Designing a helical minibinder against Cu-Zn superoxide dismutase

The site on this Cu-Zn superoxide dismutase from Hyphomicrobiales poses a mixed chemical problem. Its loops and strands place nonpolar side chains among charged groups and exposed backbone, so a binder must cover the former without stranding the latter. All structures and outcomes here come from computation, and none has been tested in the laboratory.

Target sequence: MKRRALHIVSGCCFGIGLSASAYAADVSVDINKITPDGVGGKIGTVVISEKSGGGLQFKVDLTGVTPGEHGFHVHATGDCAAQTKDGKLQAGLAAGPHYDPTSSKSHKGPTGQGHKGDLPFLTATDKGVNVVVSAPHLTLADVSGRALMVHEGGDNYTDHPENGGGKGRIACGVVPKS

Starting binder: SERERARLAREIEFLIELLQVIQQLMQEVMDGDGGLSPRERRRAMRALDEIRVEVREELEEVRAEAAAAQ

In silico complex, binder last:
């Protein structure tokens, strides 16, 4: 009597599959520390999702970021490498300038002024960055294959790199192409 | 003194927490909470940003004071 192993195949897998369908709306971006020496270690993630009614939501979870405010931007080129400019290596310069498909003037204000790639600032505590921010005018197509950039805090407002200078770029990740 | 440094550290923590609250409020305004018109939203965002700048400036001042008190 050898045949007591009844293989009951699962009807339950379909329920789990439906729960996993939410993954199709999210894009996970690895964020690495960057310096003039290049791309360093991973410090966390940004999960990008589409908002009901339009726009994107960014769930940001990072460690090792100095407490305070940090600039957060979409850069035109999906390349976090350092580059030389004026004889100096600069962190994240390969990412180019802020994403600006409409040639808007650099203007502060989250109400649709300035570059399309200008995201809400991030606030870091001694526990890192753990925030959710939204960009009501962005689509996944806008960010696909581009770079997410975290800037040096505090006095980064004097750092308006019209030519995409690396000063103040401290973390970067490439958004996967969709 | 140690007591002064502890007070300044606590003030820094409070100011950072206040920046987080301001960020959350700006996010809620941007998300269209409460049915604000576009003009009302822009006005609210400007007011919140002005407060945010003042809080950040205070944070920088307190940090400078804490560094001097080491």
């Amino acid at each position: 009597m050898k045949r007591r192993a009844l293989h009951i195949v699962s009807g339950c897998c379909f329920g789990i599959g439906l729960s996993a369908s939410a993954y199709a709306a999210d894009v996970s971006v690895d964020i690495n520390k960057i310096t003039p020496d290049g791309v360093g270690g991973k410090i966390g993630t940004v999960v990008i999702s589409e908002k009901s009614g339009g726009g994107l939501q960014f769930k940001v979870d990072l460690t090792g970021v100095t407490p305070g405010e940090h600039g957060f931007h979409v850069h035109a080129t999906g390349d976090c490498a350092a580059q030389t400019k004026d004889g100096k290596l600069q962190a994240g310069l390969a990412a180019g300038p802020h994403y600006d498909p409409t040639s808007s003037k650099s203007h502060k204000g989250p109400t649709g002024q300035g570059h399309k790639g200008d995201l809400p600032f991030l606030t870091a505590t001694d526990k890192g960055v753990n925030v959710v921010v939204s960009a009501p005018h962005l689509t996944l197509a806008d960010v696909s294959g581009r770079a997410l950039m975290v800037h040096e805090g505090g006095d980064n407002y004097t750092d308006h790199p019209e030519n995409g200078g690396g000063k103040g770029r401290i973390a970067c990740g490439v958004v996967p192409k969709s | 003194s140690e007591r002064e440094r502890a007070r300044l550290a606590r003030e820094i923590e409070f100011l950072i927490e206040l920046l987080q609250v301001i960020q959350q409020l700006m996010q809620e305004v941007m998300d269209g909470d409460g049915g604000l018109s576009p003009r009302e939203r822009r006005r609210a965002m400007r007011a919140l940003d002005e407060i945010r700048v003042e809080v950040r400036e205070e944070l920088e001042e307190v940090r400078a004071e804490a560094a001097a008190a080491q």

The binder's first helix runs past target Pro67, Phe121, Thr123 and Ser134, while its second faces target Glu69. Each variant is made from the template, meaning the best design so far, and compared with it.

R52K replaces a second-helix arginine that lies against target Phe121 and forms a salt bridge with target Glu69. Once it is introduced, the predicted interaction strengthens. Lysine keeps both contacts and adds a hydrogen bond to the backbone of target Asp155, so its compact charged tip may fit better here, although neighboring contacts also shift. R52K enters the template.

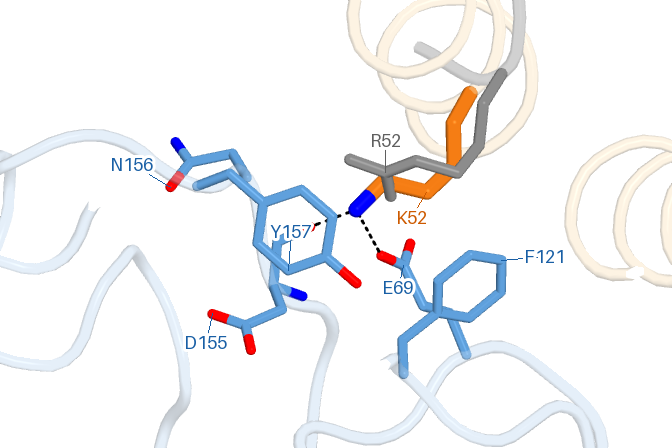
R52K beside target Glu69, Phe121 and Asp155, with the old side chain gray, the new one orange and target residues blue. Only one of the repeated predictions is pictured each time, with dashes for its possible hydrogen bonds; some don't hold up in repeat predictions, and the text doesn't count them.

Q20L changes a first-helix glutamine resting on target Thr123. This variant is predicted to engage the target more strongly than the template does. Leucine touches the same threonine, and binder Gln23 regains a hydrogen bond to it that lapsed with R52K. A nonpolar side chain probably suits the threonine's methyl group better. Leu20 is carried forward.

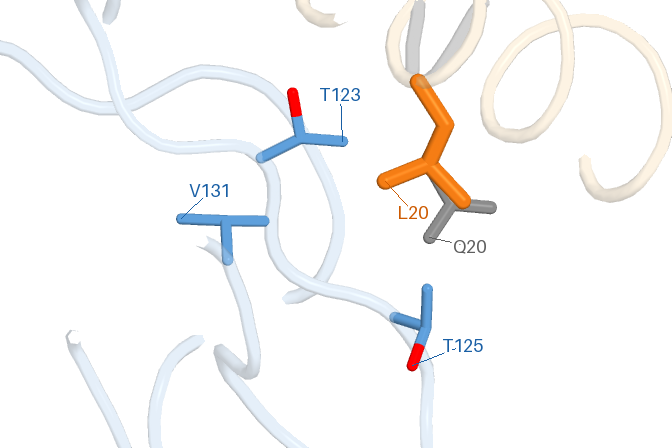
Q20L with target Thr123, Thr125 and Val131.

V53I enlarges a second-helix valine that only grazes target Asn156. With it, predicted binding holds steady. Isoleucine finds no lasting contact, so the added carbon seems to go unused, and valine stays.

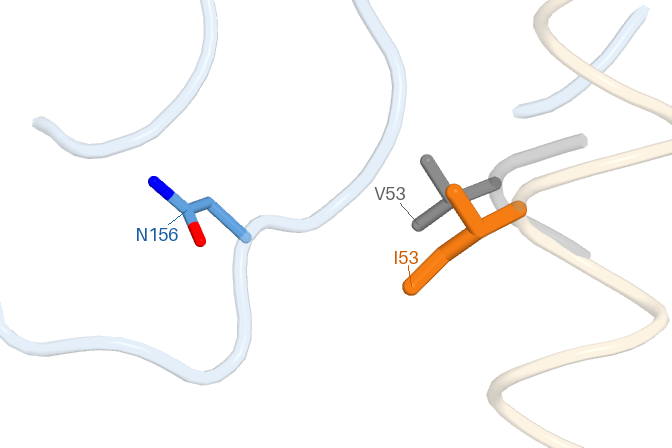
V53I near target Asn156.

M30I replaces a first-helix methionine touching target Pro120. Once it is made, the modelled interaction strengthens. Isoleucine reaches target Pro110, Thr111, Pro120 and Pro136, and binder Met45 also meets Pro110. A branched, less flexible hydrocarbon plausibly fits these proline rings better. Ile30 joins the template.

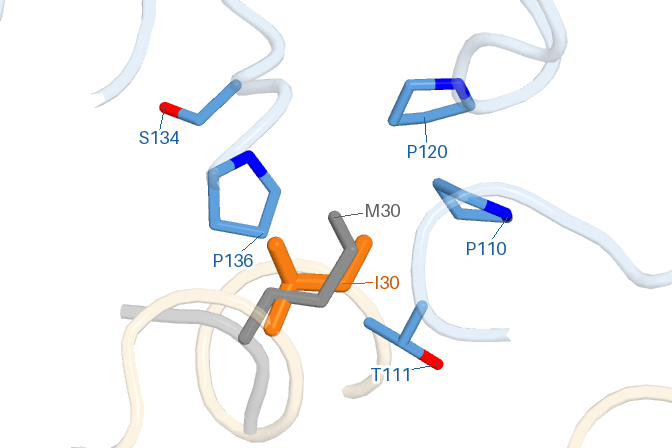
M30I among target Pro110, Thr111, Pro120 and Pro136.

Q23Y alters a first-helix glutamine that touches target Phe121 and Val131 while hydrogen bonding to the Phe121 backbone and to Thr123. The variant is predicted to bind far less strongly than the template, and it cannot be placed reliably on the target. A bulky ring probably cannot reproduce the amide's hydrogen bonds in that space. Gln23 stays.

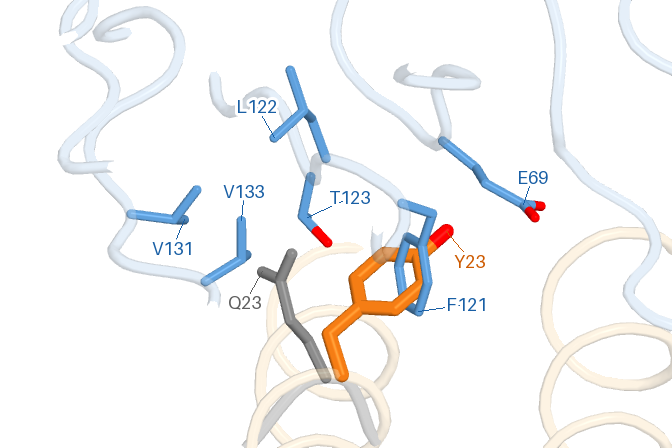
Q23Y, laid onto the earlier design's pose, with target Phe121, Thr123 and Val131.

L20M exchanges the leucine on target Thr123 for a longer side chain. Expected binding is about the same. Methionine extends to target Thr125 and Val131, while binder Met45 loses target Pro110. Nonpolar character may matter more here than reach, and leucine is retained.

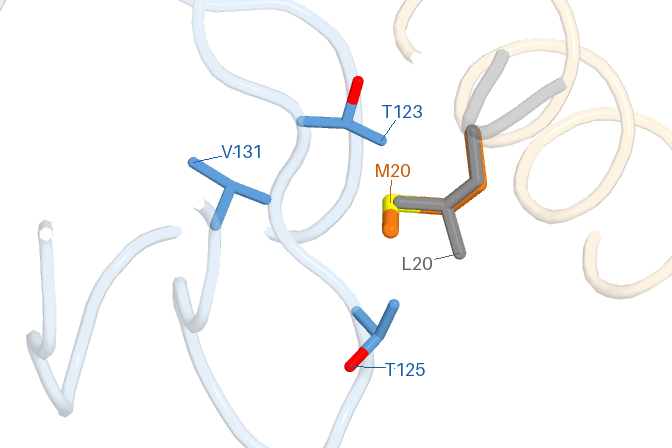
L20M with target Thr123, Thr125 and Val131.

L19A trims a first-helix leucine lying against target Gly68. Once it is introduced, the predicted interaction weakens sharply, and no dependable binding arrangement emerges. That modest contact hardly explains so large a loss. Leucine may fill space beside the loop or brace the binder's helices, and it stays.

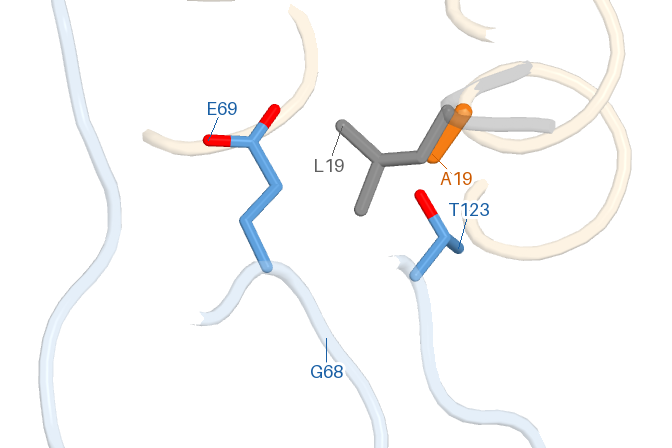
L19A near target Gly68, Glu69 and Thr123.

D49N and R63E come together on the second helix, where Asp49 touches target Tyr157 and Arg63 hydrogen bonds to the backbone of target Pro67. This variant is computed to engage the target more strongly than the template. Asn49 keeps the tyrosine contact and hydrogen bonds to the backbone of target Asn156, against which binder Val53 now settles. Glu63 merely brushes Pro67. The new bond is a plausible cause, but this comparison cannot separate the replacements. Both are kept.

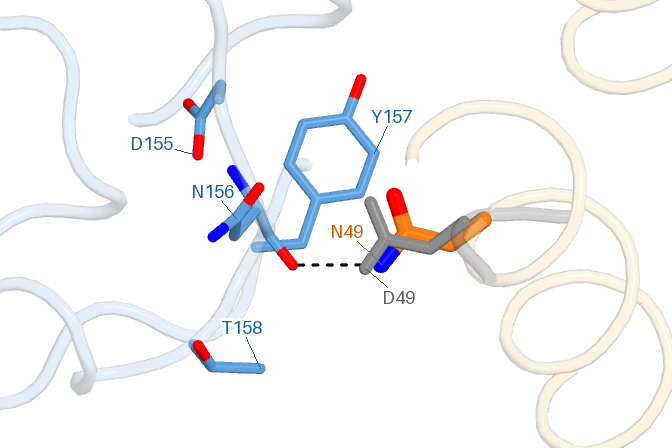
D49N beside target Asp155, Asn156 and Tyr157.

V53I returns, now that the valine rests on target Asn156. With it, predicted binding again holds steady. Isoleucine keeps that contact and binder Leu19 gains one with target Thr123, but the extra bulk brings no evident benefit. The template is unchanged.

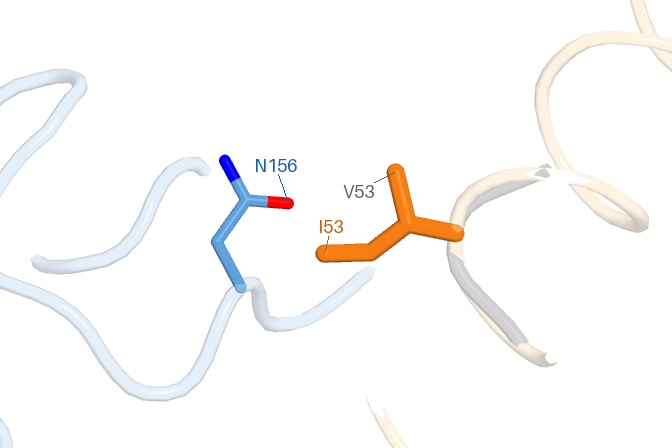
V53I in the updated template, beside target Asn156.

L20N, Q27T and I30H alter the first helix together. Leu20 touches target Thr123, Gln27 touches target Val133, and Ile30 meets target Pro110, Thr111, Ser134 and Pro136. Once all three are in, the modelled interaction weakens greatly and the binder's position becomes uncertain. Making two nonpolar contacts polar while shortening a third side chain could undermine the helix's hold, but no single replacement can be blamed. None is adopted.

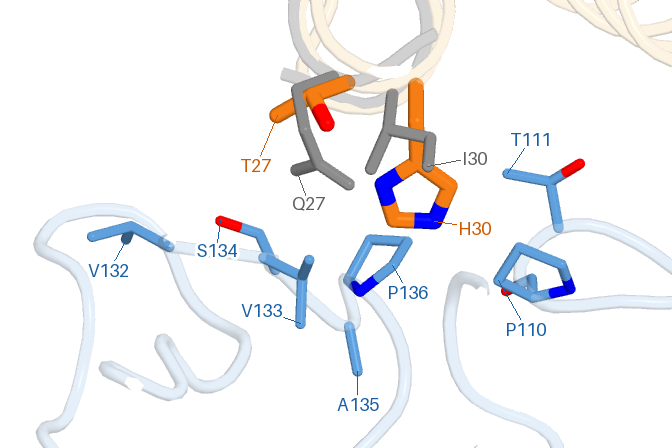
I30H and Q27T, laid onto the earlier design's pose, with target Pro110, Thr111, Val133, Ser134 and Pro136.

N49D restores aspartate where asparagine touches target Tyr157 and bonds to the target Asn156 backbone. The variant is predicted to bind less strongly than the template. The tyrosine contact survives, but the hydrogen bond and binder Val53's contact with Asn156 disappear. Because Glu63 remains, this isolates the value of Asn49. Its amide can donate a hydrogen bond, which a carboxylate cannot, and it may also avoid repelling target Asp155. Asn49 stays.

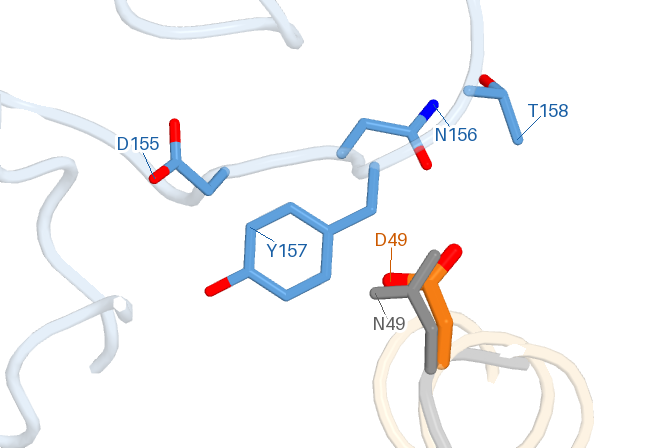
N49D beside target Asp155, Asn156 and Tyr157.

I30S puts a small polar residue where isoleucine meets target Pro110, Thr111, Ser134 and Pro136. With it, predicted binding weakens. Serine only skims Thr111 and Pro136, binder Met26 leaves target Phe121, and binder Asp31 loses a hydrogen bond to Ser134. The patch appears to need nonpolar bulk, so isoleucine is retained.

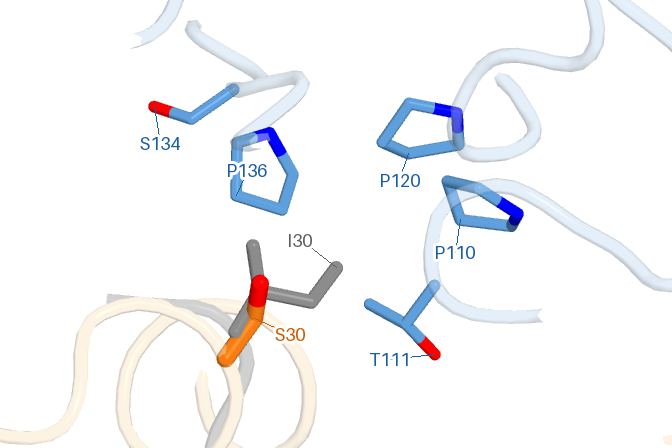
I30S among target Pro110, Thr111, Ser134 and Pro136.

L20S, Q23W and Q27T replace the leucine on target Thr123, the glutamine bonded to target Phe121 and Thr123, and the glutamine on target Val133. Once they are introduced, the computed interaction weakens drastically, with no trustworthy placement of the binder. Tryptophan may repeat tyrosine's problem at position 23, though the other replacements could contribute. The template stands.

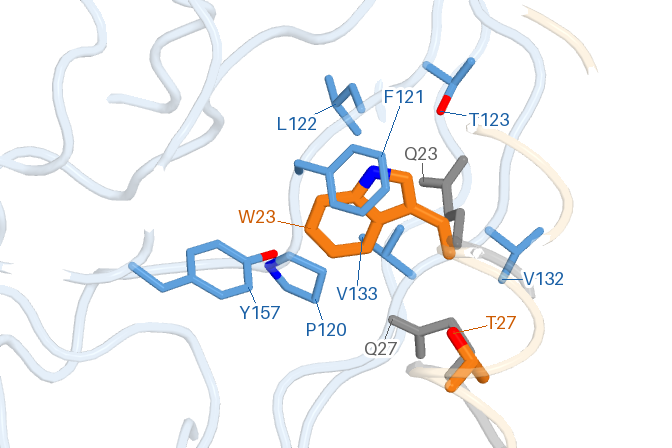
Q23W and Q27T, laid onto the earlier design's pose, with target Phe121, Thr123 and Val133.

K52L and R56H change two second-helix residues that form salt bridges with target Glu69. Lys52 also contacts target Phe121 and the Asp155 backbone, while Arg56 hydrogen bonds to target Asn156. This variant is predicted to engage the target far less strongly than the template. Leu52 keeps only Phe121, and His56 only a hydrogen bond to Glu69. Leaving the glutamate without a salt bridge is a likely cause, and the pair is discarded.

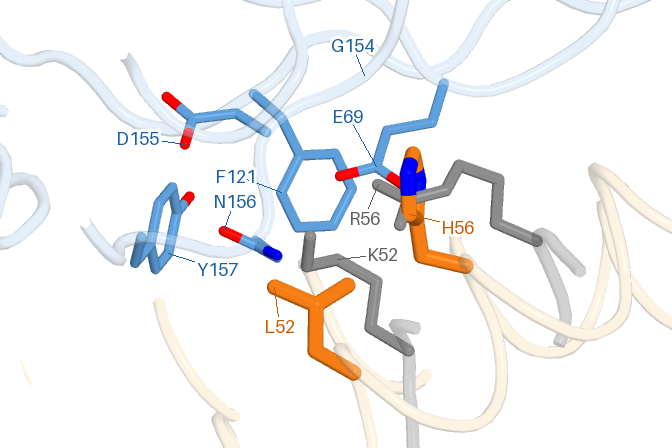
K52L and R56H with target Glu69, Phe121, Asp155 and Asn156.

Q24S, R41Q and R56H combine changes at two residues lacking persistent target contacts with replacement of the arginine bound to target Glu69 and Asn156. With these, predicted binding improves. Ser24 and Gln41 also make no lasting contact, while His56 lies against Glu69 and hydrogen bonds to it. The contacts do not explain the gain, and no one replacement earns the credit. Still, histidine is tolerated alongside Lys52, which suggests that losing lysine drove the previous result. All three are kept.

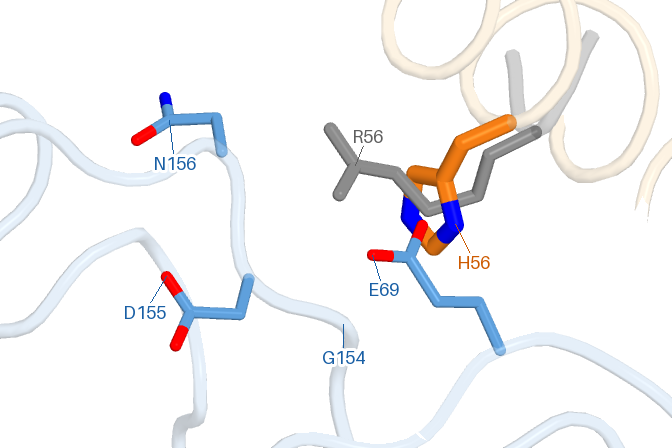
R56H beside target Glu69, Asp155 and Asn156.

This variant is the best overall, carrying Q20L, Q24S, M30I, R41Q, D49N, R52K, R56H and R63E. It is predicted to bind far better than the starting design, and its interface is modelled with confidence.

Final binder: SERERARLAREIEFLIELLLVIQSLMQEVIDGDGGLSPREQRRAMRALNEIKVEVHEELEEVEAEAAAAQ

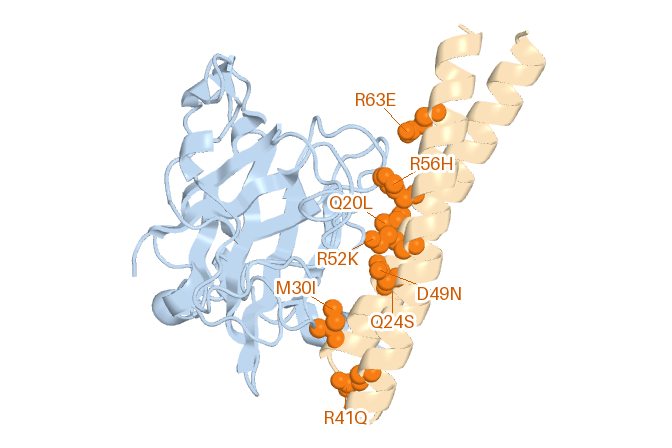
The final complex, with the target pale blue, the binder pale orange and side chains that differ from the start as orange spheres.

The predictions favor a first helix that sets nonpolar side chains around a hydrogen-bonding glutamine. That means binder Leu19 by target Gly68 and Glu69, leucine or methionine at position 20 on target Thr123, Gln23 bonded to Thr123 and the target Phe121 backbone, and Ile30 on the patch around target Pro136. Binder Gln27 bonds to target Ser134, and binder Asp31 and Glu60 pair with target Lys51 and Lys167, though none of the three is tested alone.

On the second helix, the predictions favor Lys52 bridging target Glu69 and the Asp155 backbone, with a neutral amide at position 49 for the target Asn156 backbone. Position 56 accepts histidine when Lys52 is present, and position 53 gains nothing from isoleucine. They argue against aromatic rings at 23, small side chains at 19 or 30, aspartate at 49, and removing both positive partners of target Glu69.